The target is the N-terminal domain of a bacterial NifU-type protein, from the NIF system that assembles iron-sulfur clusters. Its binding site spans an exposed strand, neighboring helices and a glycine-containing loop.

Target sequence: MLKEPKKTQYDAVGIVGSPACGDQMKMWLKIDKKTERVKKLKWRTFGCASAIASTSAFSEMVTENNGMTIEEALKIKPQRIMERLGGLPNRKIHCSVLADKAFRKAVSDYFRKTGQYRRVLTDGSKVIDSKLNITERDIEEAVLEGATNLNAVQKKLKVGIGSPEVIAEVEQLIRFYAEKYYG

The starting design was a helical minibinder of 90 residues: ETELERVKRVLLRGFRQKLENDLFFVENGEMTIDEAIESAKETFDFLVNYMRAVVEEAGNDEELFQEFVREMEKIFDELLRKLEEIERRR

Modelled complex:
Amino acid sequence: MLKEPKKTQYDAVGIVGSPACGDQMKMWLKIDKKTERVKKLKWRTFGCASAIASTSAFSEMVTENNGMTIEEALKIKPQRIMERLGGLPNRKIHCSVLADKAFRKAVSDYFRKTGQYRRVLTDGSKVIDSKLNITERDIEEAVLEGATNLNAVQKKLKVGIGSPEVIAEVEQLIRFYAEKYYG
Amino acid sequence: ETELERVKRVLLRGFRQKLENDLFFVENGEMTIDEAIESAKETFDFLVNYMRAVVEEAGNDEELFQEFVREMEKIFDELLRKLEEIERRR
């Protein structure tokens, strides 16, 4: 797994994919709480050359000129990233999607950590914990990161702490994904 | 600027930023010097293999490919010098 920066350096982290799938993007944000400008953006990927180029371009777009606000940065579409690059050969344009998805995950992590649950971005999968806006995909990704029991998942996501009625479903999902990926 | 020259430029910028990220983590004690070197070697190999495939598909301009490799090596050497400086200060 990729090394993580010290907590005091960054406010949020977003992860897309896994090393088992061969593509992973991890993104760390430092955010100015008063202005919500993205002050720092660091990233690591096991992905292909296209992922490196597109994420580098995205990072520059977001942090140049004293940083975009979260709202501004969320408007950056993968096509706009590719336009900044001028396109890439071999038709792996999907890689700009990794940067966008990782950034959105990091933004949601920021909103959760600051108690702004209504602002947490959804991903279109089933919402499991509606108070914290945690989805089935969030649980799957926690398991892929190695959280294979309820305590570990709750430490990462806080799922079910204010909503004990969802714990049974969460445990079922943890077992399902742990068996699927770790056997 | 030809398409191959543009691809070369964007890959070199991406490599440089990737290494600058790793250097930042080393300076903050979150990544070791050995880990940064290994990460840089892995990234170097990925990008060289990608560029080789692109160059072969577009007419196999060997001179452009070798120039890309030389520029990648310069960026890698810059990282090594900065890591050596960090080691001396510790």
């Amino acid at each position: 797994m990729l090394k993580e920066p010290k907590k005091t350096q960054y406010d949020a982290v977003g992860i897309v994919g896994s090393p088992a799938c061969g593509d992973q993007m991890k993104m760390w944000l430092k955010i100015d709480k008063k202005t919500e400008r993205v002050k720092k953006l660091k990233w690591r990927t096991f992905g292909c050359a296209s992922a490196i180029a597109s994420t580098s371009a995205f990072s520059e777009m977001v942090t140049e000129n004293n940083g975009m606000t979260i709202e501004e940065a969320l408007k950056i579409k993968p096509q706009r990233i590719m336009e900044r690059l001028g396109g890439l050969p071999n038709r792996k344009i999907h890689c700009s999607v990794l940067a966008d998805k990782a950034f959105r995950k990091a933004v949601s992590d920021y909103f959760r950590k600051t108690g702004q649950y209504r602002r947490v971005l959804t991903d279109g999968s089933k919402v499991i914990d509606s108070k914290l806006n945690i989805t089935e995909r969030d649980i799957e990704e926690a398991v892929l990161e190695g959280a294979t029991n309820l305590n570990a998942v709750q430490k990462k996501l806080k799922v079910g702490i204010g909503s004990p009625e969802v714990i049974a479903e969460v445990e079922q999902l943890i077992r399902f994904y742990a068996e699927k990926y770790y056997g | 600027e030809t398409e191959l020259e543009r691809v070369k430029r964007v890959l070199l910028r991406g490599f440089r930023q990737k290494l600058e990220n790793d250097l930042f983590f080393v300076e903050n004690g979150e990544m070791t010097i050995d880990e940064a070197i290994e990460s840089a070697k892995e990234t170097f190999d990925f990008l060289v293999n990608y560029m080789r495939a692109v160059v072969e598909e577009a007419g196999n301009d060997e001179e452009l490919f070798q120039e890309f490799v030389r520029e990648m090596e310069k960026i890698f050497d810059e990282l090594l010098r900065k890591l050596e400086e960090i080691e001396r200060r510790r």

All structures here were modeled, so every effect on binding is a prediction, not a measurement. The binder's first helix supplied most of the contacts, running from the target's Gly86 loop past Ser56 to the strand around Trp43. Each candidate was made from the best design so far and compared with it.

The first candidate combined R13Y and E35I. The binder's Arg13 and Glu35 had formed salt bridges with target Glu60 and Lys3, respectively. Predicted affinity was about the same. Both bridges disappeared, and the tyrosine only grazed target Trp43, Ser56 and Ser59. The binder also adopted a different pose, which made the value of either bridge hard to judge.

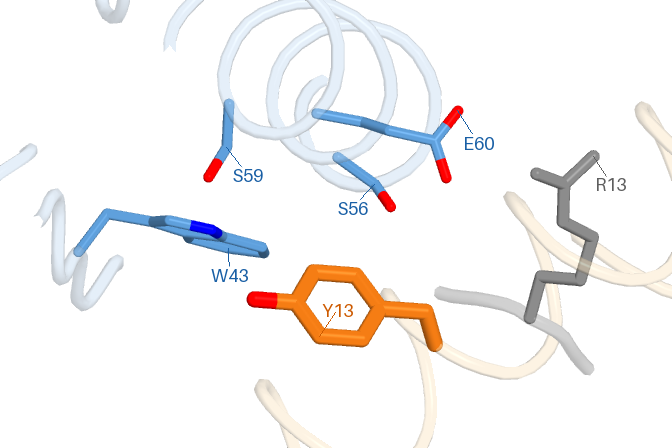
R13Y near target Trp43, Ser56, Ser59 and Glu60, with the old side chain gray, the new one orange and target residues blue. Here and below, any dashes link polar atoms that lie close in one sampled model; a bond that most other predictions lack is treated as absent in the text.

Q66R changed a third-helix glutamine that had no steady contact with the target. Predicted affinity hardly moved. The arginine found no partner either, and the starting design stayed in place.

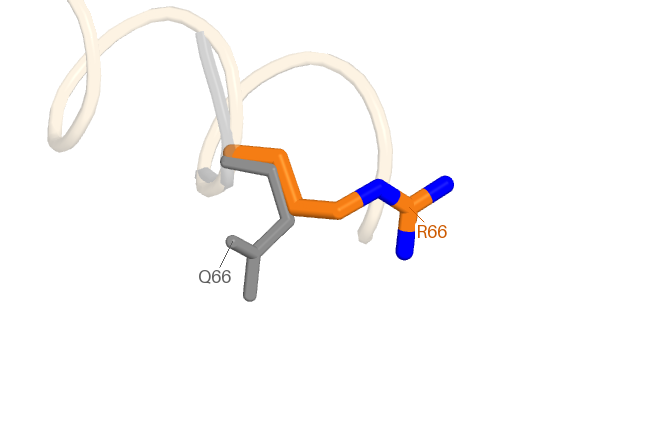
Q66R, with the old binder laid onto the new pose and no target residue close enough to draw.

Next came K18F with M31I. Binder Lys18 had rested against target Trp43, while Met31, in a loop, brushed target Arg44. The result was a predicted gain, and both edits were carried forward. Phe18 packed against the same tryptophan, and Ile31 made only light contacts. An aromatic ring plausibly suits that surface better than a charged lysine, though neither edit was tested alone.

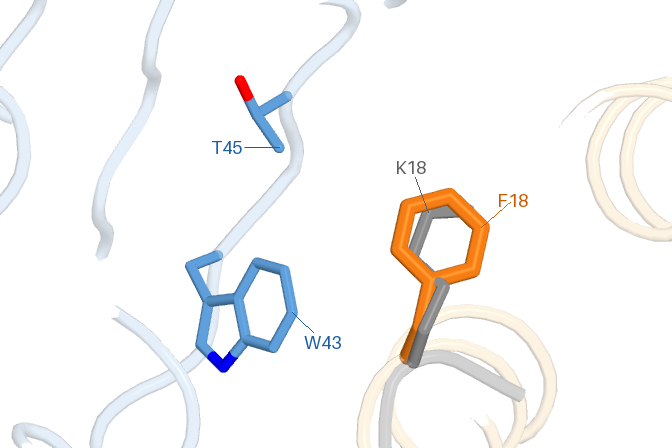
K18F beside target Trp43 and Thr45.

V10I was paired with K82E. Binder Val10 had packed against target Leu85, and Lys82 had no steady contact. Predicted affinity stayed level, so neither edit was kept. Ile10 reached target Ser56, Ala57 and Arg84 as well, but the pose shifted and binder Gln17 lost its hydrogen bonds to Ser56. The new contacts may simply have offset the lost ones.

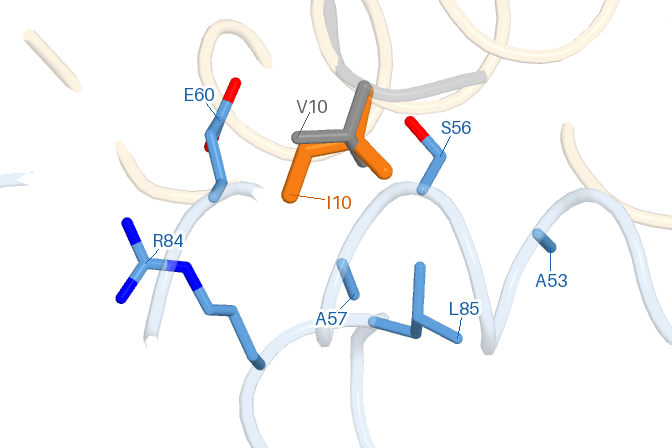
V10I among target Ala53, Ser56, Ala57, Glu60, Arg84 and Leu85, with the old binder laid onto the new pose.

G14I and E42I replaced two lightly engaged residues: Gly14 lay near target Trp43, Ile52 and Ser56, and Glu42 grazed target Phe46. Predicted affinity was lower. Ile14 packed against target Ala53 and Ser56, while Ile42 had no steady contact. Binder Gln17 lost its hydrogen bonds to target Trp43 and Ser59, suggesting that the branched side chain at 14 crowded it.

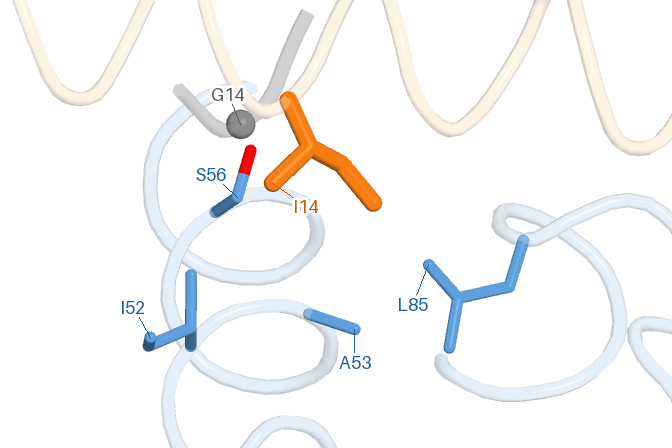
G14I facing target Ile52, Ala53, Ser56 and Leu85.

The same glycine and glutamate were then changed by G14A and E42K. This pair brought a predicted gain and became part of the best design so far. Ala14 packed against target Ile52, and the new lysine had no steady partner. A methyl group could fill a gap too small for isoleucine, and alanine favors helices more than glycine does, although the lysine may also have contributed.

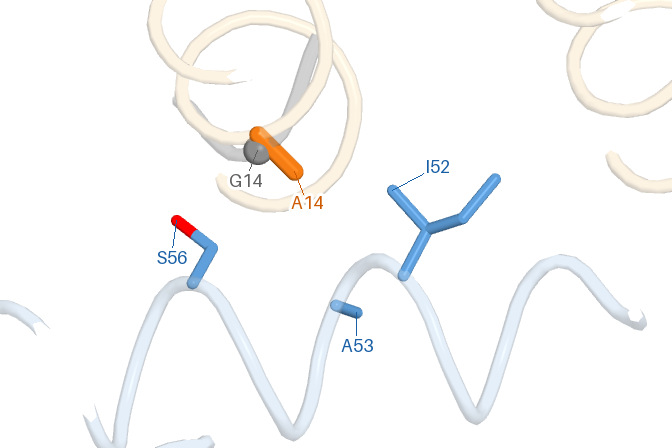
G14A facing target Ile52, Ala53 and Ser56.

E3R altered a glutamate near the binder's N-terminus that skimmed target Pro89. The model gave a predicted loss. Arg3 formed a hydrogen bond to the backbone of target Gly87, but binder Arg6 lost its bond to Gly86, and Val7 came off Pro89. The new bond apparently came at the expense of the existing fit against this loop.

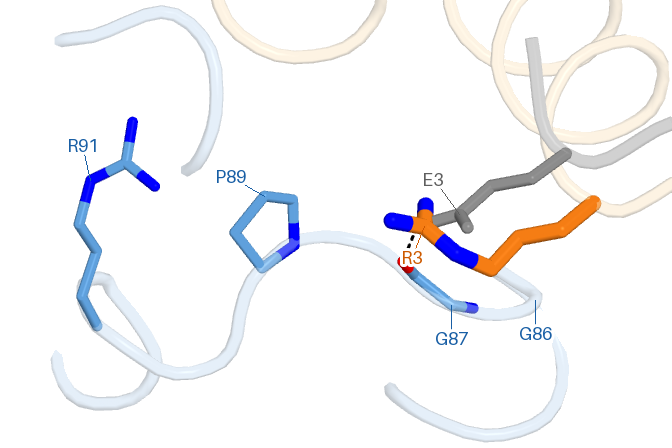
E3R beside target Gly86, Gly87, Pro89 and Arg91.

Q17H and F24V were tried together. Binder Gln17 had hydrogen-bonded to target Trp43, Ser56 and Ser59, and Phe24 had packed against target Tyr10 and Lys42. Predicted affinity was much lower. His17 retained only Ser56, and Val24 only Lys42. A rigid imidazole probably could not reproduce the flexible amide's network, while valine lacked the ring's reach. Either could account for much of the drop.

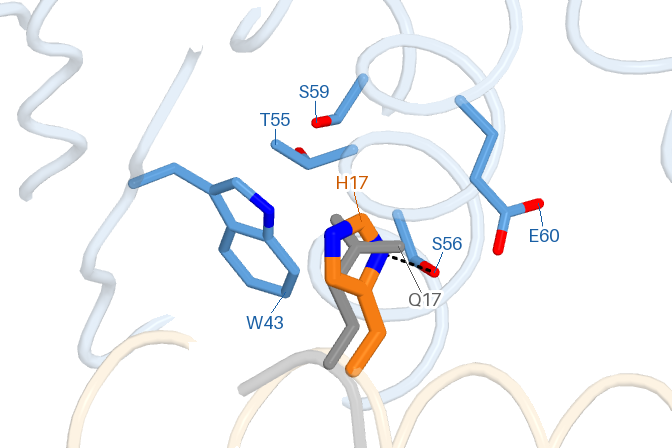
Q17H among target Trp43, Thr55, Ser56, Ser59 and Glu60.

V10S put a small polar residue where valine met target Leu85. Predicted affinity fell. Serine still touched the leucine, but the nearby contacts of binder Arg6 with Gly86 and Val7 with Pro89 were lost. Since isoleucine had been tolerated, this position seemed to prefer a nonpolar side chain.

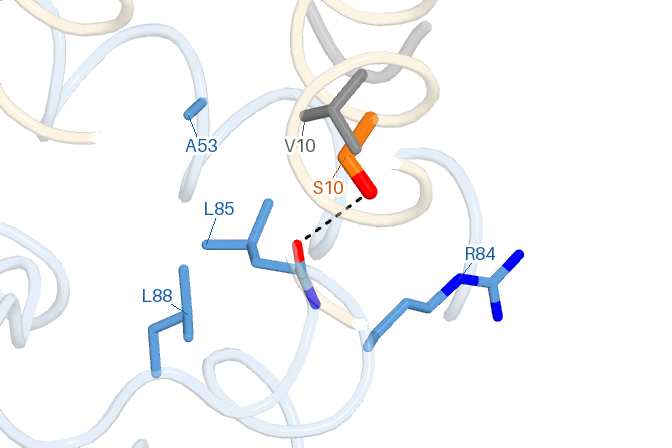
V10S near target Ala53, Arg84, Leu85 and Leu88.

Another candidate carried E3K and N28L. Binder Glu3 had grazed target Pro89, and Asn28 sat loosely by target Lys6, Lys7, Gln9 and Tyr10. The outcome was a predicted loss. Leu28 packed against Gln9, and Lys3 just reached target Gly87. The Arg6 and Val7 loop contacts lost with E3R vanished again, hinting that a positive residue at 3 unsettled this end, though N28L could share the blame.

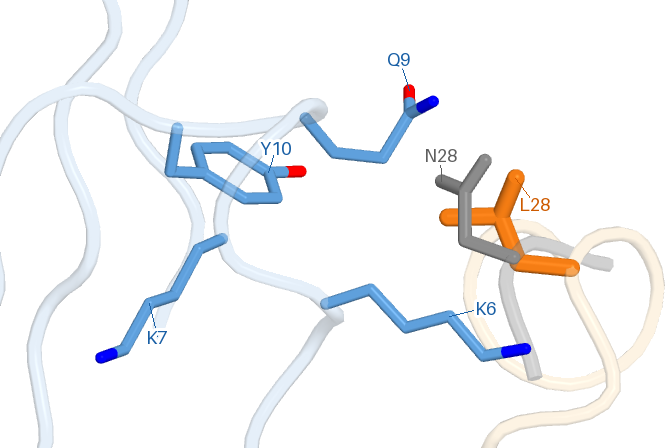
N28L beside target Lys6, Lys7, Gln9 and Tyr10.

R13E with F24Y changed the arginine paired with target Glu60 and the ring lying against target Tyr10 and Lys42. A large predicted loss followed. Tyr24 preserved that packing and added a hydrogen bond to target Gln9, whereas Glu13 set one negative charge beside another. Repulsion was the likelier cause, especially as the candidate with a neutral tyrosine at 13 had held level.

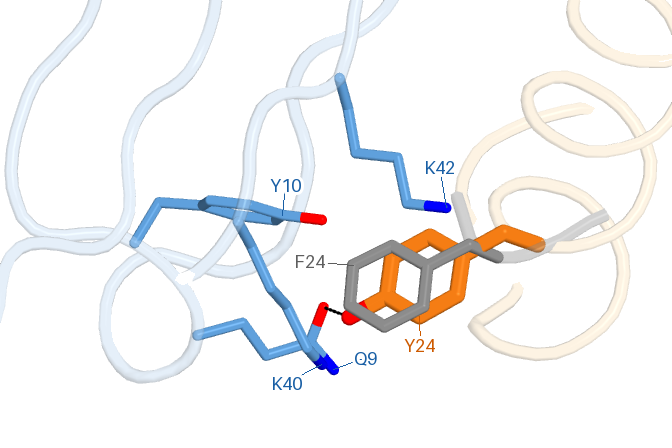
F24Y near target Gln9, Tyr10, Lys40 and Lys42.

R6Y and L47F introduced two rings. Binder Arg6 had hydrogen-bonded to the backbone of target Gly86, and Leu47 had packed against target Ala49. Predicted affinity declined. Tyr6 bonded to the backbone of target Arg84 instead, and Phe47 extended to target Ile52. Binder Ala14 lost Ile52 and Val7 lost Pro89, so the rings may have displaced packing that already fitted.

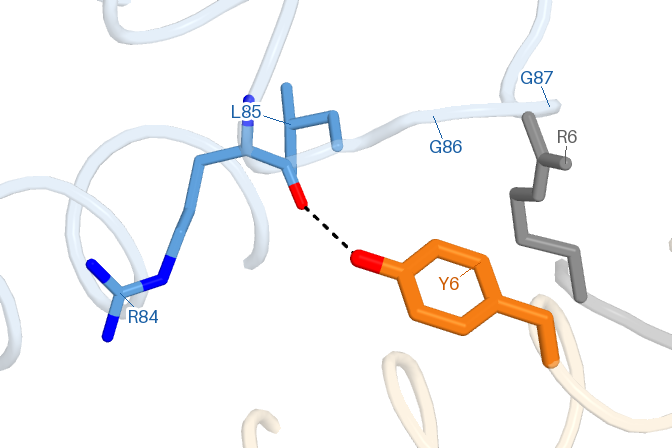
R6Y beside target Arg84, Leu85, Gly86 and Gly87.

D22I was combined with R90K. Binder Asp22 had formed a salt bridge with target Arg44, while the terminal Arg90 had no steady contact. Predicted affinity dropped sharply, and the binder could not be placed reliably, so no new contacts could be read. Removing the charge partner of Arg44 seemed a more plausible cause than the conservative change at the terminus.

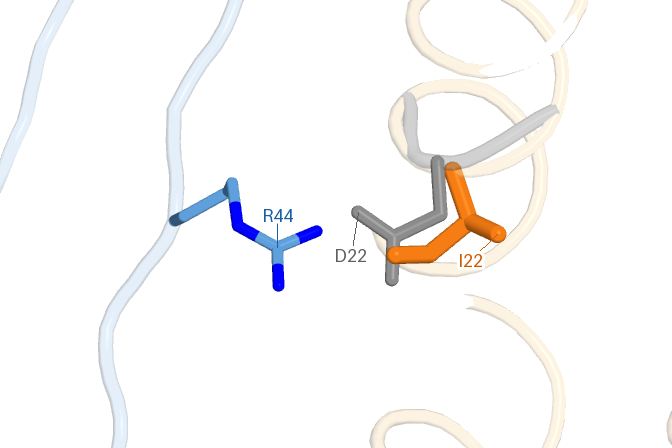
D22I near target Arg44, with the variant laid onto the earlier design's pose.

F25L and E30I came next. Binder Phe25 had packed against target Tyr10, Trp28, Lys42 and Arg44, and Glu30 by then had no steady partner. Predicted affinity was lower. Leu25 reached only Trp28 and Arg44, and Ile30 made no lasting contact. Leucine was probably too small to cover this broad patch of rings and long side chains.

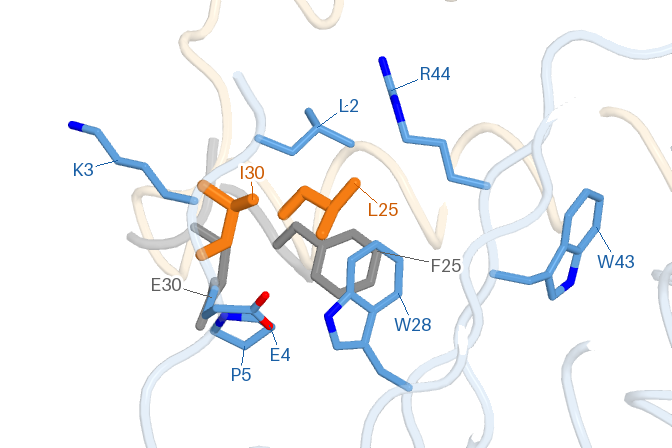
F25L and E30I near target Leu2, Lys3, Glu4, Pro5, Trp28, Trp43 and Arg44.

F46K replaced a second-helix phenylalanine that made only glancing contact with the target's own Phe46 and Gly47. Predicted affinity was higher, and the edit was kept. The lysine hydrogen-bonded to the backbone of both target residues. Exposed loop carbonyls can accept bonds from an amino group, which likely explained its advantage over a poorly packed ring.

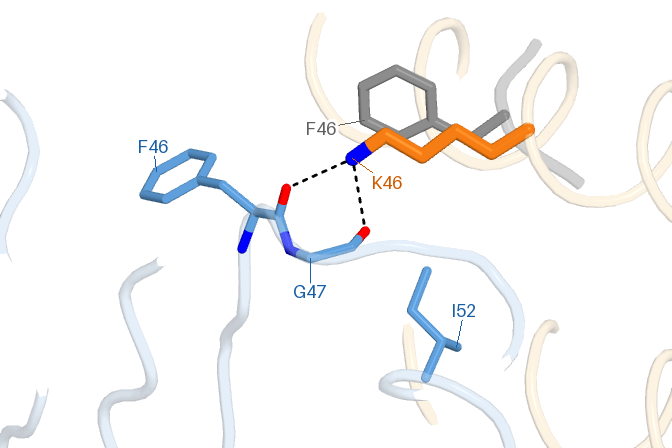
F46K beside target Phe46, Gly47 and Ile52.

E1P accompanied T43V. Binder Glu1 had no steady contact, and Thr43 lightly touched target Ile52. Predicted affinity was essentially unchanged, and the edits were not adopted. Pro1 remained unengaged, while Val43 packed against Ile52 with no evident benefit.

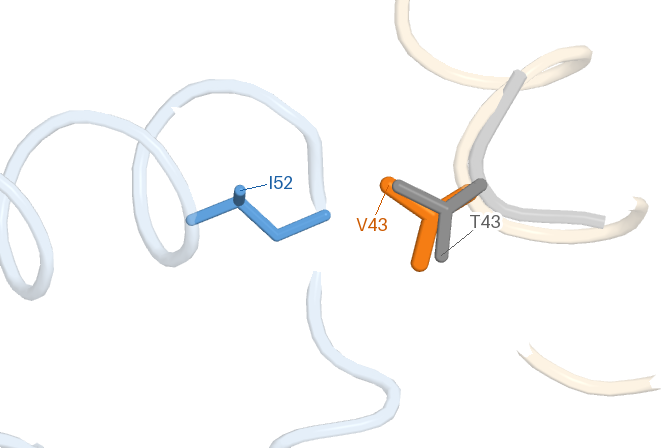
T43V beside target Ile52.

E30D and T43L changed the unpartnered loop glutamate and that same threonine by target Ile52. This gave a predicted loss. Asp30 packed against target Glu4 and Pro5 and bonded to the backbone of Lys6, and Leu43 packed against Ile52. These added contacts did not explain the decline.

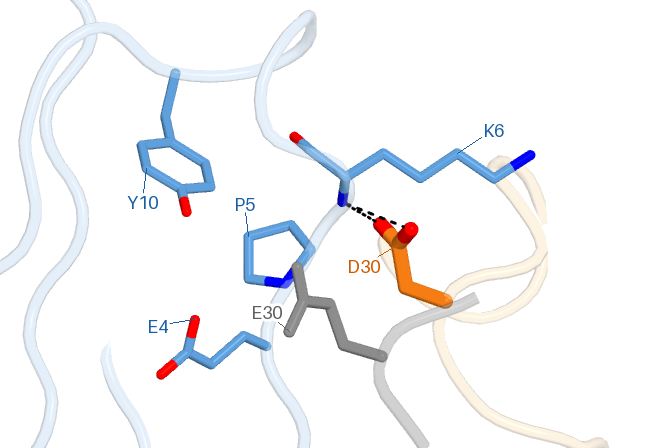
E30D near target Glu4, Pro5, Lys6 and Tyr10.

The best design overall was the F46K candidate, which also carried G14A, K18F, M31I and E42K. It showed a large predicted gain over the start, with a confidently modeled interface.

Final sequence: ETELERVKRVLLRAFRQFLENDLFFVENGEITIDEAIESAKKTFDKLVNYMRAVVEEAGNDEELFQEFVREMEKIFDELLRKLEEIERRR

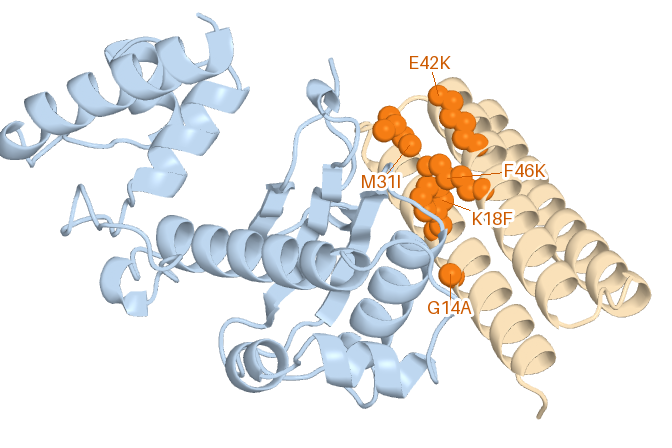
The final complex, with the target pale blue, the binder pale orange and side chains that differ from the start as orange spheres.

For this target, the predictions favored a first helix with glutamine at 17, bonding to target Trp43, Ser56 and Ser59, and aromatic rings at 18, 24 and 25, covering the surface around target Trp28, Lys42 and Trp43. They favored aspartate at 22 opposite target Arg44, alanine at 14 against target Ile52, and a modest nonpolar residue at 10 against target Leu85. At the target's loops, the preferred design used Arg6 and Lys46 for backbone hydrogen bonds, with Val7, Tyr50 and Val54 packed around target Pro89.

Although many were tested only in pairs, the changes to avoid appeared to be a negative charge at 13 beside target Glu60, a positive one at 3, bulk at 14, serine at 10, and removal of the amide at 17, the acid at 22 or the rings at 24 and 25. Added contacts tended to bring no predicted benefit when they displaced ones the binder already made.